# Nanobody design against rubrerythrin

The target is an archaeal rubrerythrin.

Target sequence: MNIIEILEGAIESEINSKEKYLKLAKGATDPETRAALEQLARDEGNHAQILRDRLTAIRLMQDLGGV

Starting nanobody (both chains are numbered sequentially): QVQLVESGGGLVQAGDSLRLSCAASGRISDDDLDGWFRQALGKEREFVAVIFWSGRVTYYTDSVKGRFTISRDNAKNTVYLQMNSLKPEDTAVYYCARADILRGGRLLSPESWPYWGQGTQVTVSS

The predicted pose of the binder on its target:
């Protein structure tokens, strides 16, 4: 797979993990467990954003270099 | 759909500053890429600057590096171009544009951008 495909797949994986943690949090009756799961979801969202920034940078660099 | 409206252009003298604004209405996405392009009389539209939705990834054409700054305010859905130390060669119609980082095509090429503003004239006299 090329680097664009790798980054797109990684973003999808992070979003899927985020959604999983949000669903688990909604089912948690213990407030401390719910808060931990919500924090994990936020962490996965941050990971997705790091990857989106990287994807943007790579796309721009390829346009400059791929003339 | 997205509509883009530029403002802030005008007639200034070499060495002056201007700030352009691009107000967007409609859909907002964390995949949005926003850019400024310009077209001088008798020339093709050329890339000036780009900013990603996060605000952390930017790029500038060489002739404006250190003089122009692109920024965005996502709460206002607005993109800015601060233009300092203006030169007569900066004279052009300035267009804002929006694209999606997931679409194909060359991001620095005008042809790859689906959404455009109407343009605002910047004239820099010597």
């Amino acid at each position: 797979m090329n680097i664009i495909e790798i980054l797109e797949g990684a973003i999808e994986s992070e979003i899927n993990s985020k959604e999983k943690y949000l669903k688990l949090a909604k089912g948690a009756t213990d407030p401390e467990t719910r808060a931990a799961l919500e924090q994990l979801a936020r962490d996965e969202g941050n990971h997705a954003q790091i990857l989106r920034d990287r994807l943007t940078a790579i796309r721009l660099m390829q346009d400059l270099g791929g003339v | 759909q997205v509509q883009l409206v530029e403002s802030g252009g005008g007639l200034v003298q070499a060495g002056d500053s201007l700030r352009l604004s691009c107000a967007a209405s409609g859909r907002i996405s964390d995949d949005d890429l926003d850019g400024w392009f310009r077209q001088a009389l008798g020339k093709e539209r050329e890339f000036v600057a780009v900013i990603f939705w996060s605000g952390r990834v930017t790029y500038y054409t060489d002739s404006v590096k250190g003089r122009f700054t692109i920024s965005r305010d996502n709460a206002k859905n607005t993109v800015y171009l601060q233009m300092n130390s203006l030169k007569p060669e900066d004279t052009a119609v300035y267009y804002c544009a929006r694209a999606d980082i997931l679409r194909g095509g060359r991001l620095l090429s005008p042809e790859s951008w689906p959404y455009w503003g109407q343009g605002t004239q910047v004239t820099v006299s010597s």

All structures and outcomes below are computed predictions, and none rests on a binding measurement.

## Mutant 1: W53Y/Y59F

The CDR2 changes W53Y/Y59F ranked better than the starting nanobody. W53 had packed against target Q49, which the smaller Y53 only grazed. Y59 had rested on target L64, while F59 reached L60 and M61 as well, and binder L108 also gained contact with target L60. Dropping the hydroxyl plausibly suited this nonpolar patch, though neither change was tried alone. Both were carried forward.

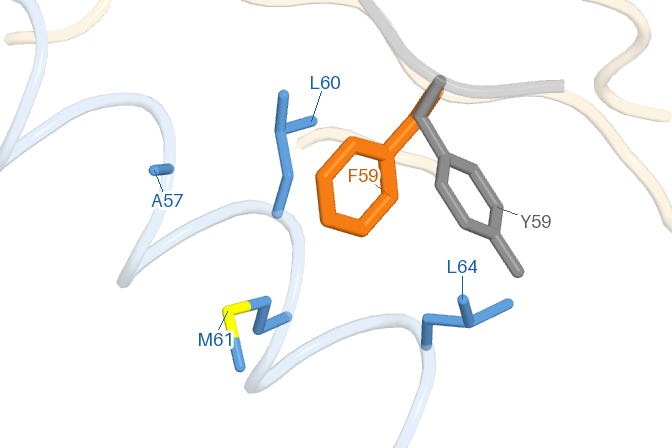
Y59F near target A57, L60, M61 and L64, with the old side chain gray, the new one orange and target residues blue. Only one of the repeated predictions is pictured each time, with dashes for its possible hydrogen bonds; only those that persist from model to model count as bonds in the text.

## Mutant 2: D30Q/D31H/R56Y

D30Q/D31H/R56Y ranked worse than the best design so far. In CDR1, D30 and D31 had formed salt bridges with target R52, and in CDR2, R56 had paired with target D53. Removing these complementary charges together may have been costly, but the mutant could not be placed reliably on the target, so its contacts are unknown.

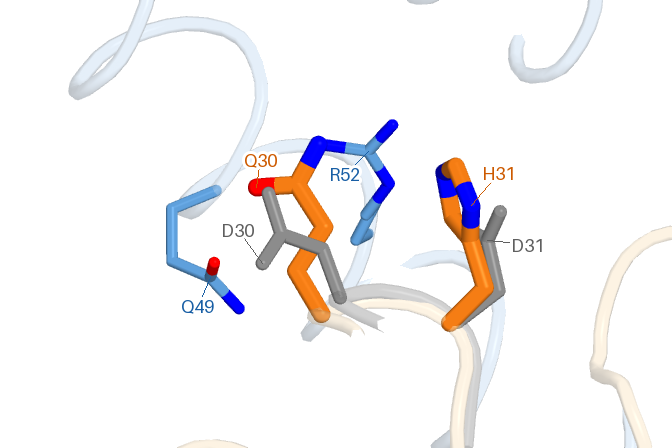
D30Q/D31H overlaid on the earlier design's pose, near target Q49 and R52.

## Mutant 3: D30G/Y53K

D30G/Y53K was computed to be strongly unfavorable. Glycine removed the CDR1 carboxylate that had paired with target R52, and lysine replaced a CDR2 ring that lightly touched target Q49. Losing a negative charge and adding a positive one near an arginine could both hurt. No dependable binding pose emerged to check this.

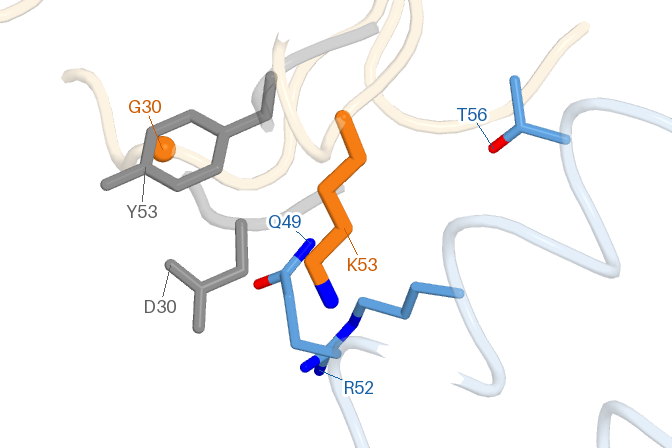
Y53K and D30G superimposed on the earlier pose, with target Q49, R52 and T56.

## Mutant 4: D30G/F59Y/R106P

With D30G/F59Y/R106P, the nanobody was predicted to bind more weakly. The changes removed the partner that D30 gave target R52 and returned a hydroxyl to the ring facing target L60, M61 and L64. In CDR3, proline replaced an arginine that had packed against target D63 and hydrogen-bonded to its backbone. The new pose was uncertain, and no single change can be blamed.

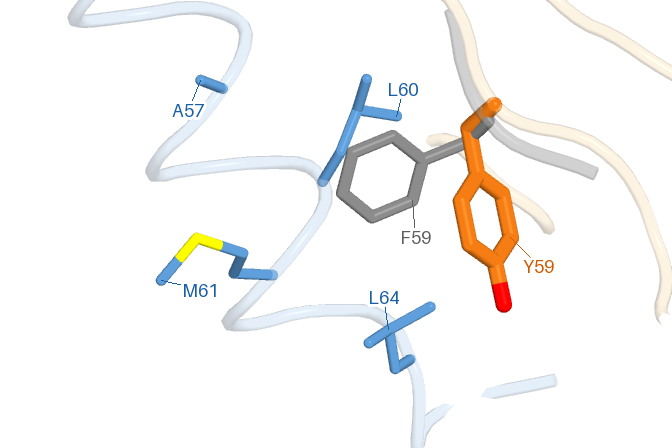
F59Y beside target A57, L60, M61 and L64.

## Mutant 5: D31S

D31S, in CDR1, ranked about the same and was not kept. D31 had packed against target R52 and formed a salt bridge with it, whereas serine made no lasting contact. Binder D30 also stopped packing against that arginine. The D31 bridge therefore seemed dispensable, perhaps because exposed charges are already well satisfied by water.

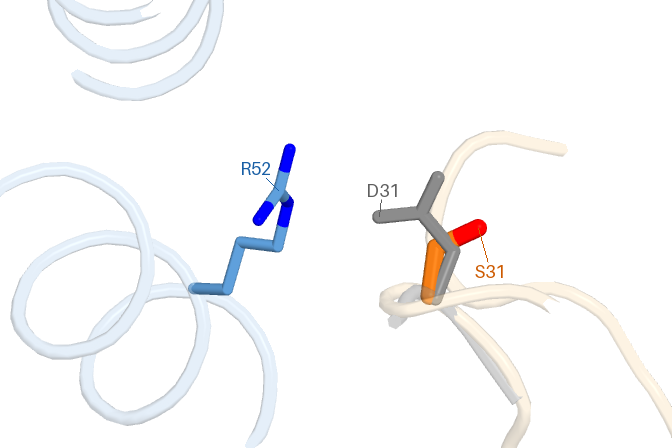
D31S next to target R52.

## Mutant 6: L102P/R106H/L108P

The CDR3 changes L102P/R106H/L108P ranked far worse. L102 had only brushed target E8, L55 and R59, and R106 had contacted target D63. L108 had packed against target L60, D63 and L64, with a backbone hydrogen bond to D63. Proline has no backbone NH and restricts loop shape, so the prolines may have disrupted this arrangement, although no trustworthy pose was obtained.

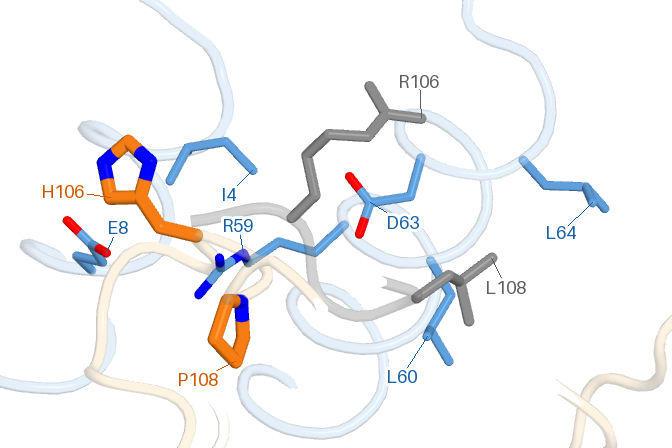
R106H and L108P laid over the earlier pose, with target I4, E8, R59, L60, D63 and L64.

## Mutant 7: V50W

V50W was predicted to bind much more weakly. The small valine in CDR2 had packed against target L60, and with tryptophan the complex had no convincing pose. Both residues are hydrophobic, so the likely problem was too little room for the large ring.

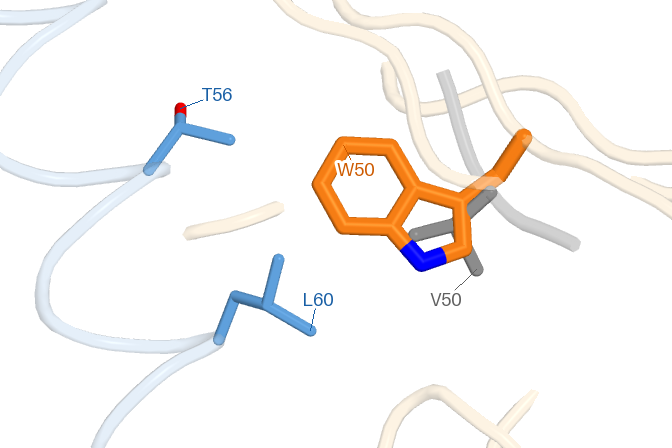
V50W near target T56 and L60.

## Mutant 8: V57I/R106K/L108G

V57I/R106K/L108G ranked far below the best design so far. V57, in CDR2, had sat against target D53, T56 and A57, where isoleucine added bulk. In CDR3, lysine kept the positive charge near target D63, but glycine removed the side chain that had covered target L60 and L64. Crowding or lost packing could be responsible, and the pose was too uncertain to tell which.

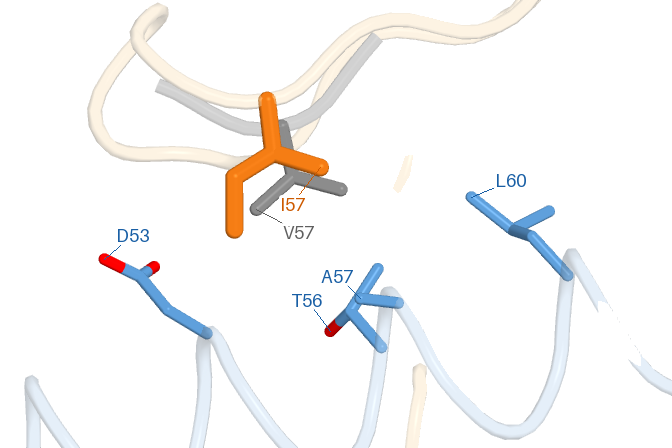
V57I mapped onto the earlier pose, among target D53, T56, A57 and L60.

## Mutant 9: F52S

F52S ranked better and became the best design so far. The CDR2 phenylalanine had lain across target R52, D53 and T56. Serine still touched T56 and added a hydrogen bond to D53. Elsewhere, binder I101 gained packing on target R59, while binder V57 and L108 lost contact with target A57 and L60, respectively. A small hydroxyl probably suited this charged stretch of helix better than a nonpolar ring did.

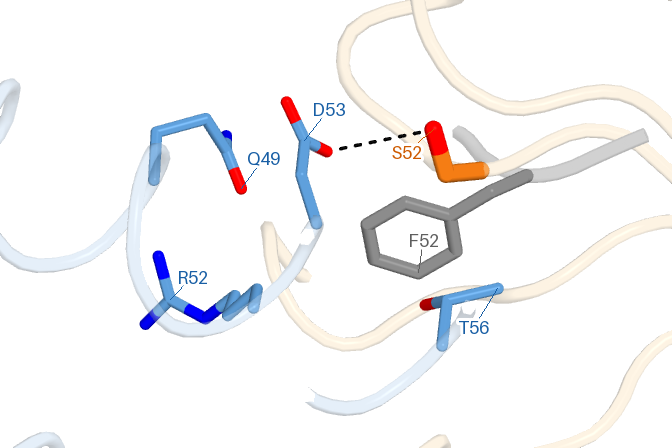
F52S facing target Q49, R52, D53 and T56.

## Mutant 10: I101V

The CDR3 change I101V was computed to be roughly neutral and was set aside. Like isoleucine, valine packed against target L55 and T56 and made a backbone hydrogen bond to R59, but it traded packing on target R59 for R52. Binder S52 and S54 lost some packing, and binder R106 lost its bond to the target D63 backbone. Either branched nonpolar residue appeared to fit.

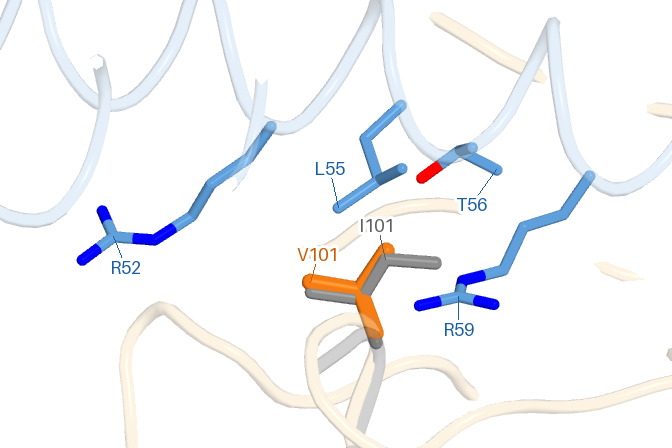
I101V with target R52, L55, T56 and R59.

## Mutant 11: F59D/I101D/L107E

F59D/I101D/L107E ranked far worse. In CDR2, D59 touched target L64 but no longer L60. In CDR3, D101 lost the hold that isoleucine had on target L55, T56 and R59. E107 merely skimmed target D63, where leucine had made a backbone hydrogen bond while packing against target R59 and L60. Binder S52 and R106 lost their hydrogen bonds too. Carboxylates were probably a poor match for this largely nonpolar surface and the nearby acidic target D63, though their separate effects are unknown.

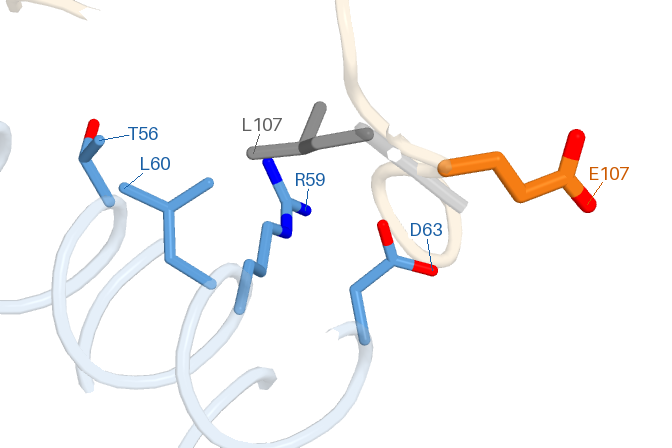
L107E near target T56, R59, L60 and D63.

## Mutant 12: D31S

D31S, now tried with S52 in place, again left the ranking about level and was not retained. The salt bridge to target R52 gave way to a faint touch, and binder S52 lost its packing on target T56. This supported the view that the charge at position 31 contributed little.

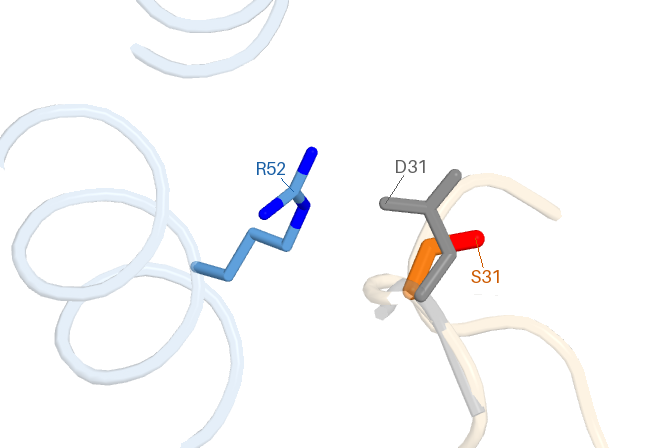
D31S beside target R52.

## Mutant 13: L107H

L107H, in CDR3, was computed to be highly unfavorable. Histidine kept the backbone hydrogen bond to target D63 but lost leucine's packing against target R59 and L60. Binder F59 also lost contact with target L60, and new packing by binder D31 and V57 did not compensate. This suggested that nonpolar packing mattered more at position 107 than the hydrogen bond.

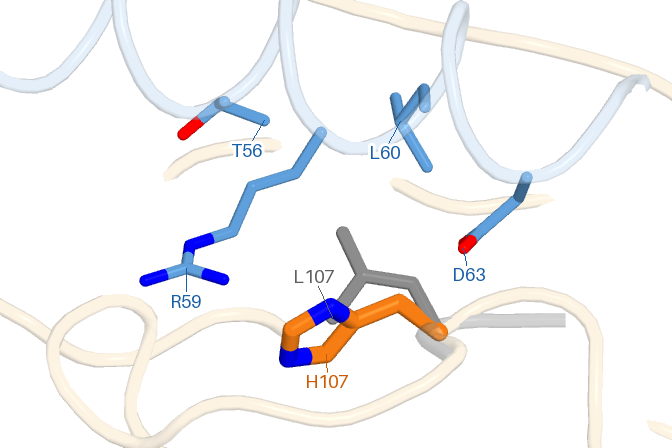
L107H with target T56, R59, L60 and D63.

## Mutant 14: D31S/I101V/L107P

D31S/I101V/L107P was predicted to bind more tightly, and all three changes were carried forward. S31 and V101 made the same contacts as when tried singly. P107 lost the backbone hydrogen bond to target D63 but packed against target R59, L60 and D63.

Neighboring contacts shifted as well. Binder R106 exchanged its bond to the target D63 backbone for a salt bridge with that residue, and binder L102 packed against target I11. Binder D30 gave up its bridge to target R52 and gained a backbone hydrogen bond to target Q49.

D31S and I101V had each been neutral, which hints at a role for the proline, perhaps in stiffening CDR3 while keeping a nonpolar contact. L107P was never tried alone, however, so the gain belongs to the combination.

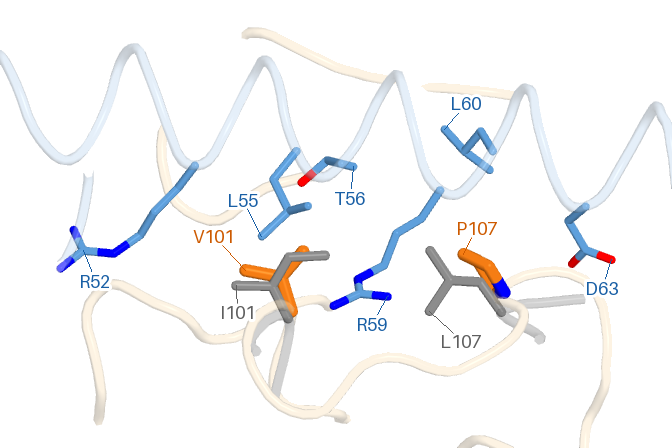
I101V and L107P along target R52, L55, T56, R59, L60 and D63.

## Mutant 15: L33F

L33F ranked worse than the best design so far. The CDR1 leucine had packed against target T56, while phenylalanine held no consistent contact. The larger, flat ring may have been unable to settle into the same space.

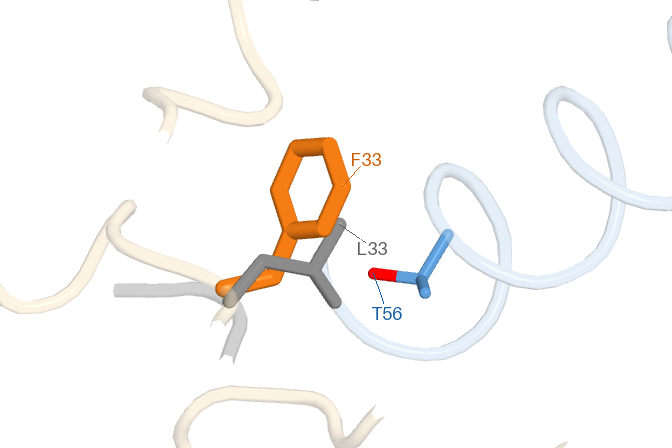
L33F near target T56.

## Mutant 16: D30E/Y53L/L102M

D30E/Y53L/L102M made little difference to the ranking and was not adopted. In CDR1, the longer E30 formed salt bridges with target K18 and R52 in place of the backbone bond to target Q49. In CDR2, L53 touched target Q49 as lightly as tyrosine had. In CDR3, M102 kept the contact with target I11 and also reached E8. Binder S31 gained a hydrogen bond to target R52, while binder S52 lost its packing on target T56. The contacts do not explain why these additions brought no net gain.

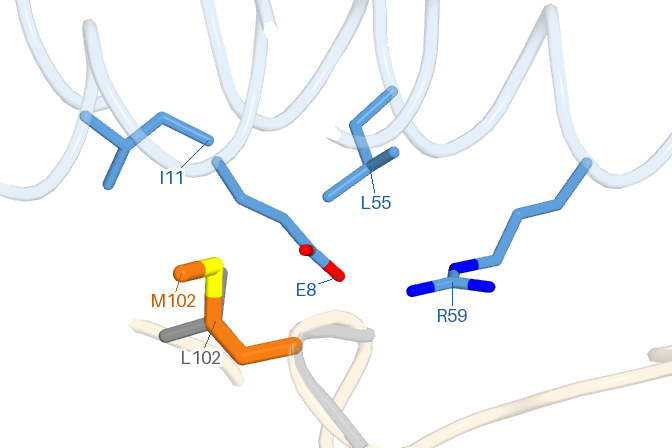
L102M beside target E8, I11, L55 and R59.

## Mutant 17: R106N

R106N, in CDR3, was predicted to bind more weakly. Asparagine still packed against target D63 but, being uncharged, could not keep the salt bridge. Binder P107 lost its packing on that aspartate, and binder L108 lost its backbone hydrogen bond to it. Binder S52 also slipped off target T56. The arginine may thus have helped hold this part of the loop against the helix.

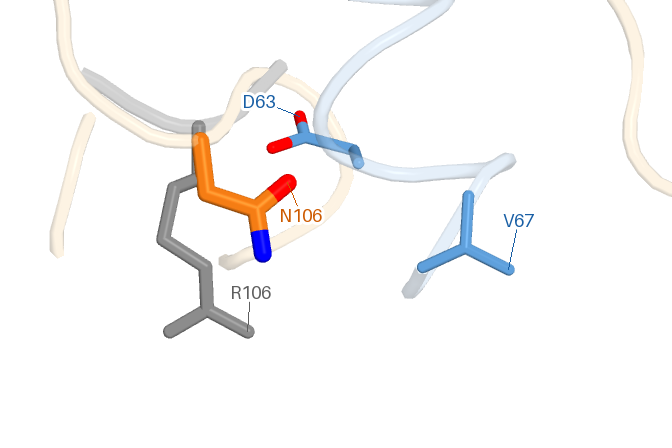
R106N near target D63 and V67.

## Mutant 18: L108F

The CDR3 change L108F ranked about the same and was not kept. Phenylalanine preserved leucine's backbone hydrogen bond to target D63 and its packing against target D63 and L64, and it also reached target L60. The site seemed to accept either hydrophobic side chain, with no clear benefit from the extra contact.

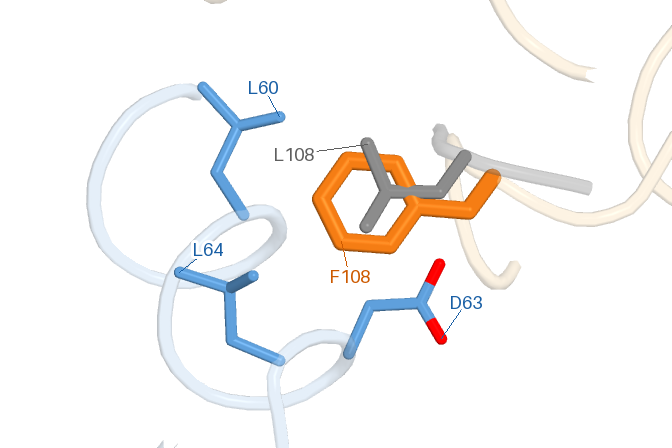
L108F against target L60, D63 and L64.

## Final design

The best design overall was mutant 14, which carried D31S/F52S/W53Y/Y59F/I101V/L107P relative to the start. It ranked far better than the starting nanobody, and its interface was predicted with moderate confidence.

Final sequence: QVQLVESGGGLVQAGDSLRLSCAASGRISDSDLDGWFRQALGKEREFVAVISYSGRVTFYTDSVKGRFTISRDNAKNTVYLQMNSLKPEDTAVYYCARADVLRGGRPLSPESWPYWGQGTQVTVSS

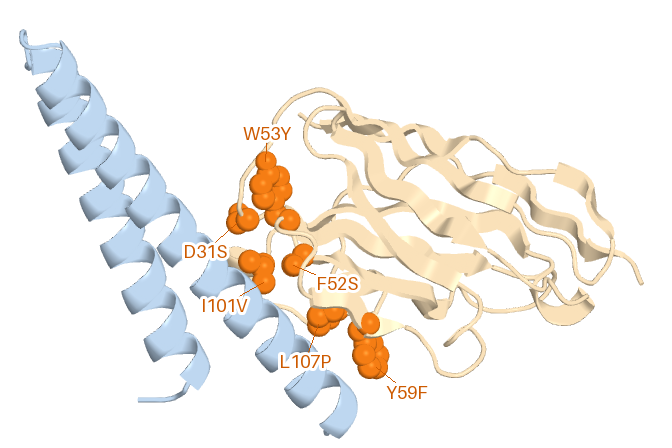
The final complex, with the target pale blue, the binder pale orange and side chains that differ from the start as orange spheres.

## What the target wants from a binder

The predictions favored a binder that follows the target helix from Q49 to L64, mainly with CDR2 and CDR3. Near target D53, they favored a small hydrogen-bonding serine at binder position 52, alongside the retained S54 and R56. Around target L55 and T56, they favored medium-sized nonpolar side chains: leucine at binder position 33, the retained V57, and valine or isoleucine at 101.

The target surface from R59 to L64 was best met by binder V50, F59, a proline or leucine at 107, and leucine or phenylalanine at 108. Proline at 107 and phenylalanine at 59 were each favored only as part of a combination. Arginine at binder position 106 was preferred to asparagine as a partner for target D63, whereas the salt bridge from binder position 31 to target R52 appeared optional.

The predictions argued against bulky rings at binder positions 33, 50 and 52, and against histidine at 107. With less certainty, because the changes came in groups, they also disfavored acids at 59, 101 and 107, glycine or proline at 108, and loss of the acidic side chain at 30.